Engineer: How does a nanobody grip a mostly helical surface where greasy side chains lie among acidic ones? It has to cover the first kind without stranding the second away from water. The target is the flagellar protein FliS from Planctomycetota.

Target sequence: MSQLGIYRKQSLSGGWTRIEMLVQIYDRAIASLDICCDALANGDNSLFSRHLIISQKAIVALHAGLKPEEDEVAYNVARLLHFVVVSIGEGRFADASRILKQLRSGFAAIIEEANQLEREGKIPAMASHDSYQSTA

Starting nanobody: QVQLVESGGGLVQPGGSLRLSCAASGSILIFSSVGWYRQAPGEQRESVASMRLDGDANYADSVKGRFTISRDNAKNTVALQMNSLKPEDTAVYYCHASVNFRGIKGEYWGQGTQVTVSS

Computed backbone of the complex, before any changes:
């Protein structure tokens, strides 16, 4: 099972560990899109094709982990990921990478707080209203 | 770590204007709401203006028509244009942002900036 498949399954349960893993998936997509840009500039079609696939799989995983009907941020992220996919299809890899970097920076800013809540008893009253496991 | 830093406060005469600015340390695209609160001495902190991700803005009745909230997603800033200021607007103004995403709930506050309206 790929790292992406495992992460998608875990993202349904709590969110906090998912934010750290989410940022890692953004980093993989960004890195592969940047490699696509370099590979095109160097005429390396094999490297380009390989990293195009890696970036697309990462973006699919990011999108599949969202429930846009359940929260406004998820809806906005889903719309931005759709624009990223369109940009890639049009060969605009730098534009796609820039949008992913913006999203990554937002989620990275809360990652330490999310990790701290998980370490402190991730299930308790502190993660009170929406974050209780299934009841969250 | 999310950091919000306000600027633009100060002393102004009644009828004057000020523009507050709030710089975020990361992208504001992940916040479900951004906005401004204020607190005068001895009073509870109250919402002044807020803006959701879709651009829908809400204002306290006492500031409608005089204050305008805006955001710049590329610069990760939130601004409050305050016109026709009154002595009653004197308070510490706080930048505020909230996240509600996949079970993560958080509220983030700036340190506040003093606005004083007096002759």
């Amino acid at each position: 099972m790929s790292q992406l498949g495992i992460y998608r399954k875990q993202s349904l349960s709590g969110g906090w560990t998912r934010i750290e893993m989410l940022v890692q998936i953004y980093d993989r997509a960004i890195a592969s899109l940047d490699i696509c840009c370099d590979a095109l500039a160097n005429g390396d079609n094999s490297l380009f094709s390989r990293h195009l696939i890696i970036s697309q799989k990462a973006i699919v995983a990011l999108h599949a982990g969202l429930k846009p009907e359940e929260d406004e941020v998820a809806y906005n992220v889903a719309r931005l990921l759709h624009f990223v996919v369109v940009s890639i299809g049009e060969g605009r890899f730098a534009d796609a990478s820039r949008i992913l970097k913006q999203l990554r920076s937002g989620f990275a800013a809360i990652i330490e707080e999310a990790n701290q809540l998980e370490r402190e008893g991730k299930i308790p009253a502190m993660a009170s209203h929406d974050s209780y496991q299934s009841t969250a | 770590q999310v950091q919000l830093v306000e600027s633009g406060g100060g002393l102004v005469q009644p009828g004057g204007s000020l523009r507050l600015s709030c710089a975020a340390s990361g992208s504001i695209l992940i916040f479900s709401s951004v906005g401004w609160y204020r607190q005068a001495p001895g009073e509870q902190r109250e919402s002044v203006a807020s803006m959701r991700l879709d651009g829908d803005a809400n204002y306290a009745d006492s500031v409608k028509g005089r204050f305008t909230i805006s955001r710049d997603n590329a610069k990760n800033t939130v601004a409050l244009q305050m016109n026709s200021l009154k002595p009653e607007d004197t308070a510490v103004y706080y930048c505020h942002a909230s996240v509600n995403f996949r079970g993560i709930k958080g509220e983030y506050w700036g340190q506040g900036t003093q606005v004083t309206v007096s002759s």

Analyst: Every structure and outcome here is a computed prediction, with no measurement behind it. Numbering runs sequentially along each chain, not by an antibody scheme. Each round is compared with the template, the best design so far.

Engineer: What does F101Q do in the binder's CDR3?

Analyst: It is predicted to be severely damaging. Phe101 rests against the target's Leu66, Val73, Ala74 and Phe107, while the variant has no reliable placement. A polar amide probably makes a poor replacement for a ring among these nonpolar residues.

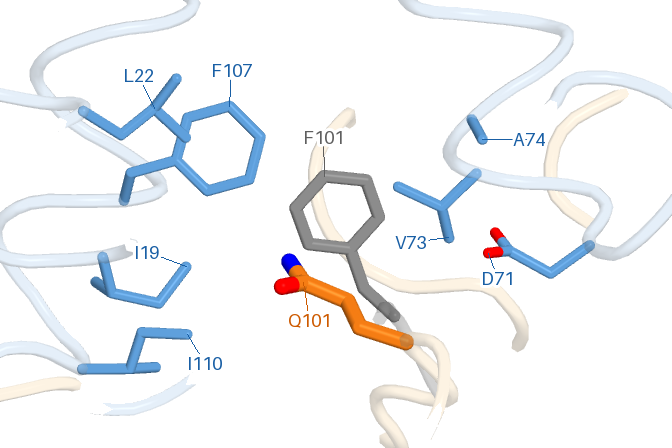
F101Q overlaid on the template's pose near target Val73, Ala74 and Phe107, with the old side chain gray, the new one orange and target residues blue. Here and below, any dashes link polar atoms that lie close in one sampled model; the text counts only contacts that most of the models share.

Engineer: And F101V?

Analyst: This too is predicted to be very damaging, and the binder's position is again uncertain. Valine is hydrophobic but short, so it may be unable to span the patch that the ring covers.

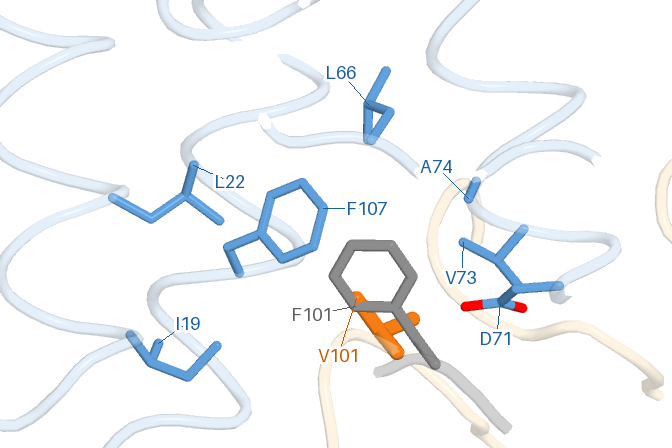
F101V with target Leu66, Val73, Ala74 and Phe107.

Engineer: What about R102D, next along CDR3?

Analyst: The charge reversal is predicted to be strongly advantageous, and it enters the template. Arg102 hydrogen-bonds to the backbone of target Gly65. Asp102 instead lies against the target's Ser2, Gln3 and Leu4, bonding to the backbone of the latter two. A carboxylate suits backbone NH groups, which may contribute, though contacts with a chain end deserve caution.

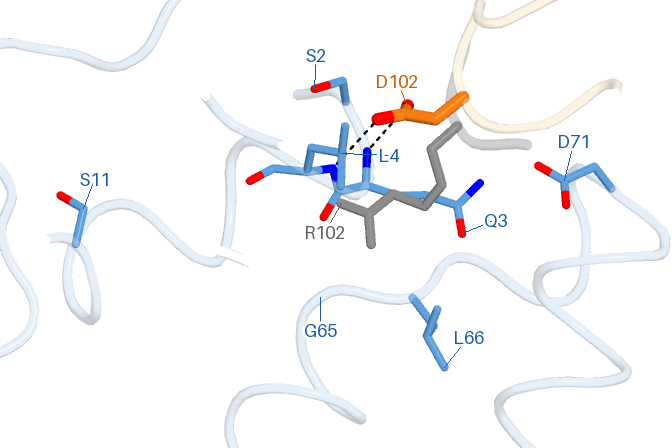
R102D with target Ser2, Gln3, Leu4 and Gly65.

Engineer: Suppose I30Q in CDR1 comes with D102Y.

Analyst: Together they are predicted to be highly damaging. In the template, Ile30 covers target Gly106 and Phe107, and Asp102 holds the target's N-terminus. The variant yields no trustworthy arrangement. Losing either the nonpolar packing or the carboxylate could matter, and this round cannot separate them.

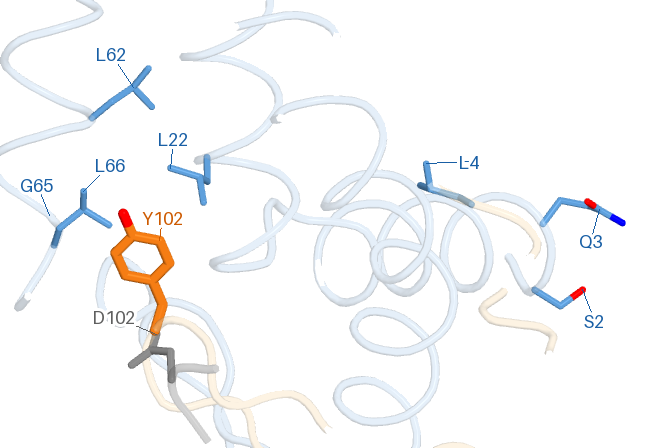
D102Y with target Ser2, Gln3 and Leu4.

Engineer: How does I104E fare in CDR3?

Analyst: It is predicted to be severely damaging. Ile104 meets the target's Ile110, Ala114 and Leu117, whereas the glutamate variant cannot be placed with confidence. Pressing a charge against that hydrocarbon surface would plausibly cost too much hydration.

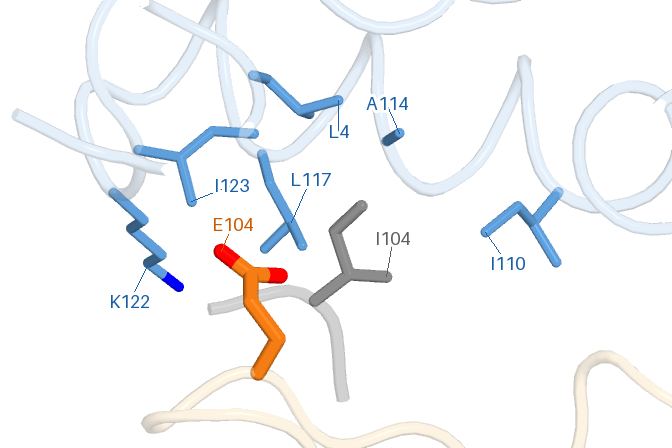
I104E overlaid on the template's pose near target Ile110, Ala114 and Leu117.

Engineer: What happens with S27Y in CDR1?

Analyst: Tyrosine there is predicted to be very damaging. Ser27 sits against target Gln102 and hydrogen-bonds to its backbone, while its own backbone bonds to target Ser105. No dependable pose emerges for the variant. I infer that a bulky ring cannot keep so close an approach.

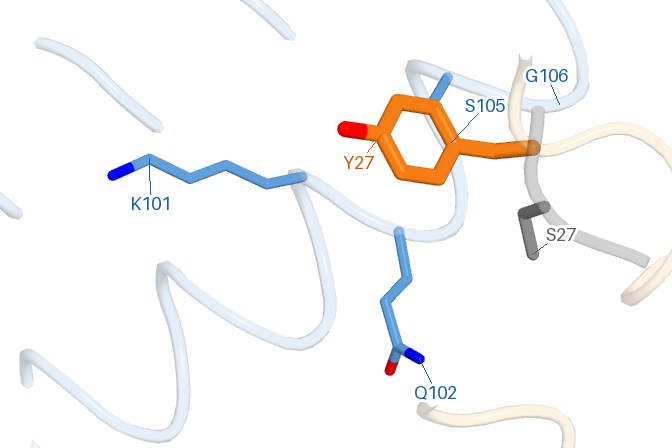
S27Y overlaid on the template's pose near target Gln102 and Ser105.

Engineer: And G106L in the binder's CDR3?

Analyst: This substitution is predicted to be advantageous and is carried forward. The glycine only grazes target Glu113, but leucine lies across the target's Ile110, Glu113 and Leu117. Binder Tyr108 also gains contact with Ile110, while binder Ile104 gives up Ile110 and Leu117. Leucine seems to cover this helical surface better, even though it partly takes over a neighbour's job.

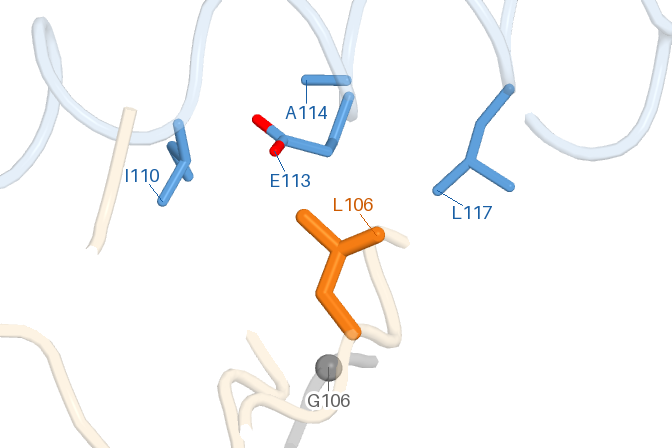
Binder G106L with target Ile110, Glu113 and Leu117.

Engineer: What does F31R do in CDR1?

Analyst: It is predicted to be strongly damaging. Phe31 just brushes target Val73. Arg31 hydrogen-bonds to the target's Tyr26 and Leu103 backbone, and presses against its Leu103, Gly106 and Phe107. The binder shifts, gaining among other contacts a salt bridge from its Asp54 to target Arg79. However, binder Leu29 leaves Leu103, and binder Ile30 leaves Gly106 and Phe107. The new polar bonds apparently fail to repay the displaced hydrophobic packing.

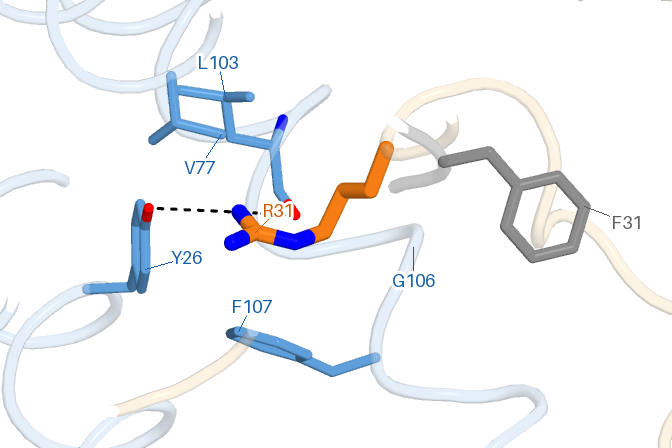
F31R, with the old binder overlaid on the new pose, near target Tyr26, Leu103 and Phe107.

Engineer: What about F101Y in CDR3?

Analyst: The added hydroxyl is predicted to be damaging. In this template, Phe101 nestles among the target's Leu22, Leu66, Val73, Ala74 and Phe107. Tyr101 moves to target Ile19, Ile110, Ala114 and Ile123, and neighbouring loop contacts rearrange. The original pocket may have no room or partner for a hydroxyl.

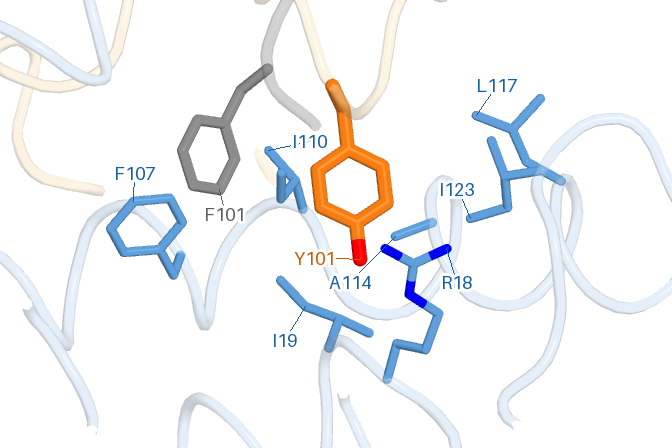
F101Y with target Ile19, Ile110, Ala114 and Ile123.

Engineer: Take R52K in CDR2 together with L106G.

Analyst: That pair is predicted to be highly damaging. Arginine and lysine both make only glancing contact with target Glu72. Glycine surrenders the leucine's hold on target Ile110, Glu113 and Leu117, and binder Tyr108 loses Ile110 as binder Ile104 regains it. Removing leucine probably contributes, since it undoes an earlier gain, but lysine may carry its own cost.

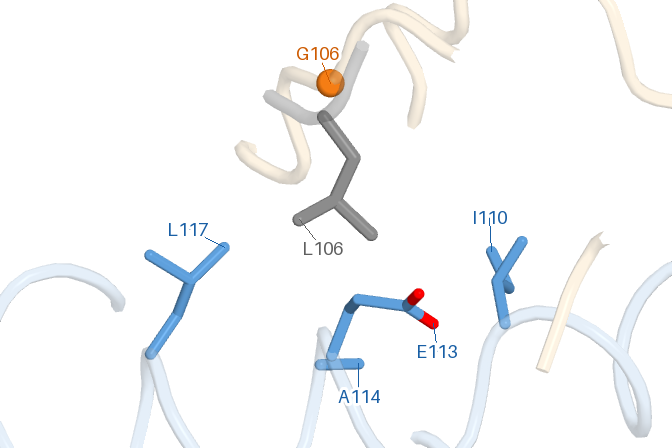
Binder L106G with target Ile110, Glu113 and Leu117.

Engineer: How about Y108R, at the end of CDR3?

Analyst: Arginine there is predicted to be very damaging. Tyr108 leans on target Ile110 and Glu113, while Arg108 trades that packing for a salt bridge to Glu113. Binder Ile104 picks up Ile110. An ion pair competing with water may be worth less than the surface a ring covers.

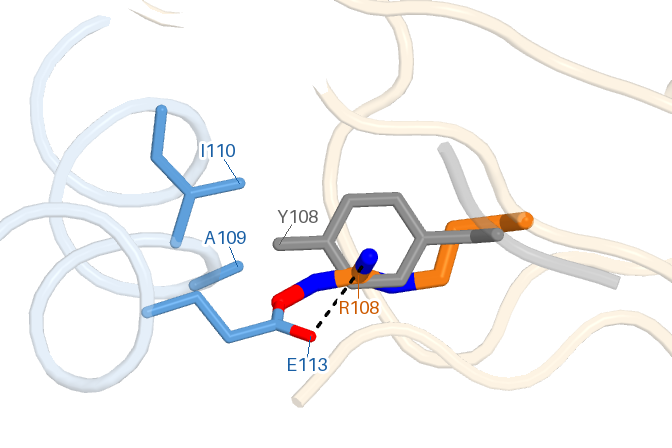
Y108R with target Ala109, Ile110 and Glu113.

Engineer: And F101L?

Analyst: It is predicted to be damaging. Leucine keeps the target's Val73, Ala74 and Phe107 but loses its Leu22 and Leu66. Taken with glutamine, valine and tyrosine, this suggests that the pocket prefers a side chain both large and wholly nonpolar.

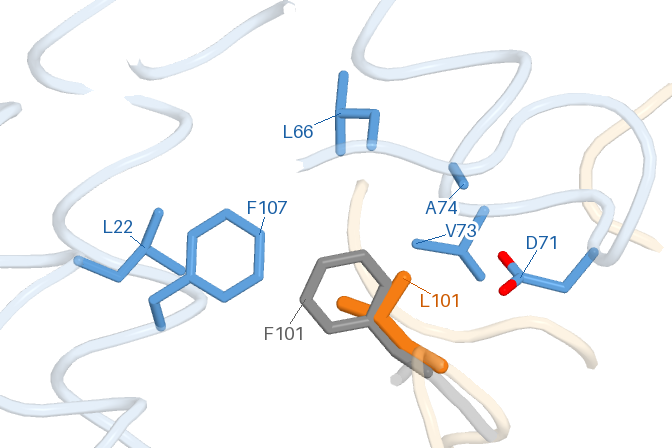
F101L with target Leu22, Leu66, Val73 and Phe107.

Engineer: What comes of S33I in CDR1 with S98K in CDR3?

Analyst: The combination is predicted to be advantageous, and both join the template. Neither position touches the target consistently, before or after, so the contacts do not explain the gain. An effect on loop shape is conceivable, but neither substitution can be credited alone.

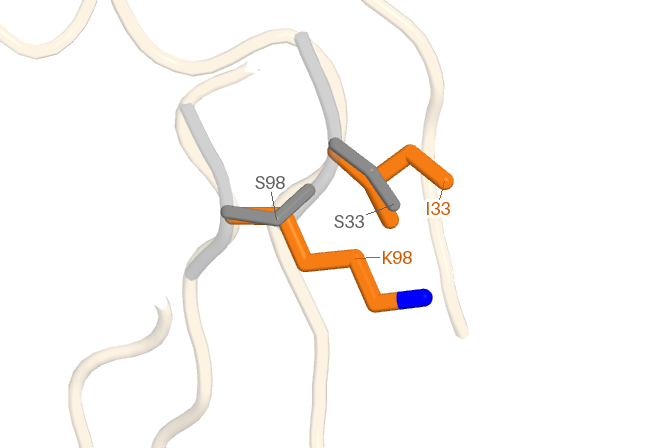
S33I and S98K, with no target residue close enough to be drawn.

Engineer: What does F31W do in CDR1?

Analyst: Tryptophan is predicted to be severely damaging. Where Phe31 hardly reaches target Val73, Trp31 engages the target's Val77, Leu80, Leu103 and Gly106. Meanwhile, binder Val2 loses its backbone bond to target Ala109, and binder Ser27 loses its packing on target Gln102 and its bond to Ser105. As with arginine, a longer side chain here seems to gain contacts at the expense of existing ones.

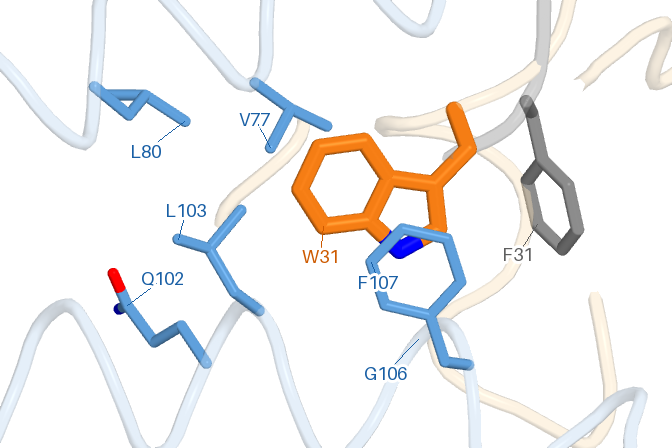
F31W with target Val77, Leu80, Leu103 and Gly106.

Engineer: And D102N with G103W in CDR3?

Analyst: These are predicted to be damaging together. In the current template, Asp102 forms a salt bridge with target Arg18, and its backbone bonds to target Asp71. Asparagine keeps only the backbone bond. Gly103 skims target Ile123, whereas tryptophan rests on both Ile123 and Arg18. The lost charge or the lost flexibility of glycine could be responsible.

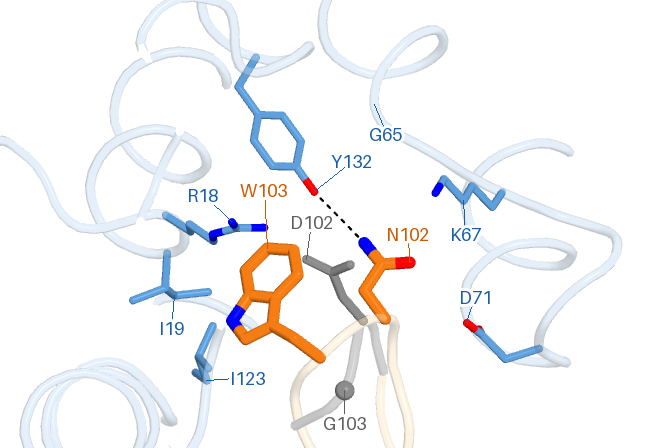
D102N and G103W with target Arg18, Asp71 and Ile123.

Engineer: Which design comes out best overall?

Analyst: The one carrying S33I, S98K, R102D and G106L. Together they are predicted to be strongly advantageous over the start, with a confidently modelled interface.

Its sequence: QVQLVESGGGLVQPGGSLRLSCAASGSILIFSIVGWYRQAPGEQRESVASMRLDGDANYADSVKGRFTISRDNAKNTVALQMNSLKPEDTAVYYCHAKVNFDGIKLEYWGQGTQVTVSS

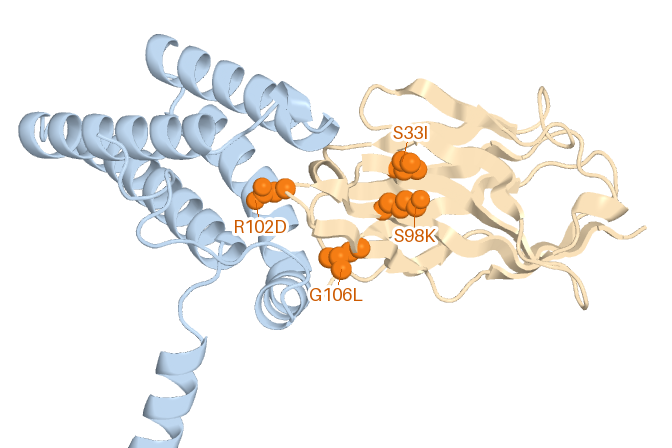
The whole final complex, with the target pale blue, the binder pale orange and the side chains that differ from the start as orange spheres.

Engineer: So what does this target want from a binder?

Analyst: The predictions favor a largely hydrophobic CDR3. Phenylalanine at 101 suits the pocket of target Leu66, Val73, Ala74 and Phe107. The binder's aliphatic Ile104 and Leu106 and aromatic Tyr108 cover the surface around target Ile110. Aspartate is favored at binder position 102, although its modelled partner changes from the target's N-terminus to Arg18.

In CDR1, they favor a small hydrogen-bonding Ser27 and appear to favor keeping Leu29 and Ile30 against the target helix. Binder Ile33 and Lys98 are favored as a pair, for unclear reasons. The binder's Arg52 and Leu53 meet target Glu72, but no round tests either alone.

The predictions argue against shrinking binder position 101 or making it polar, putting an acid at 104, trading the ring at 108 for a salt bridge, or enlarging 27 or 31. New contacts appear to be a poor bargain here when they pull CDR1 off its helix or the ring at 101 out of its pocket.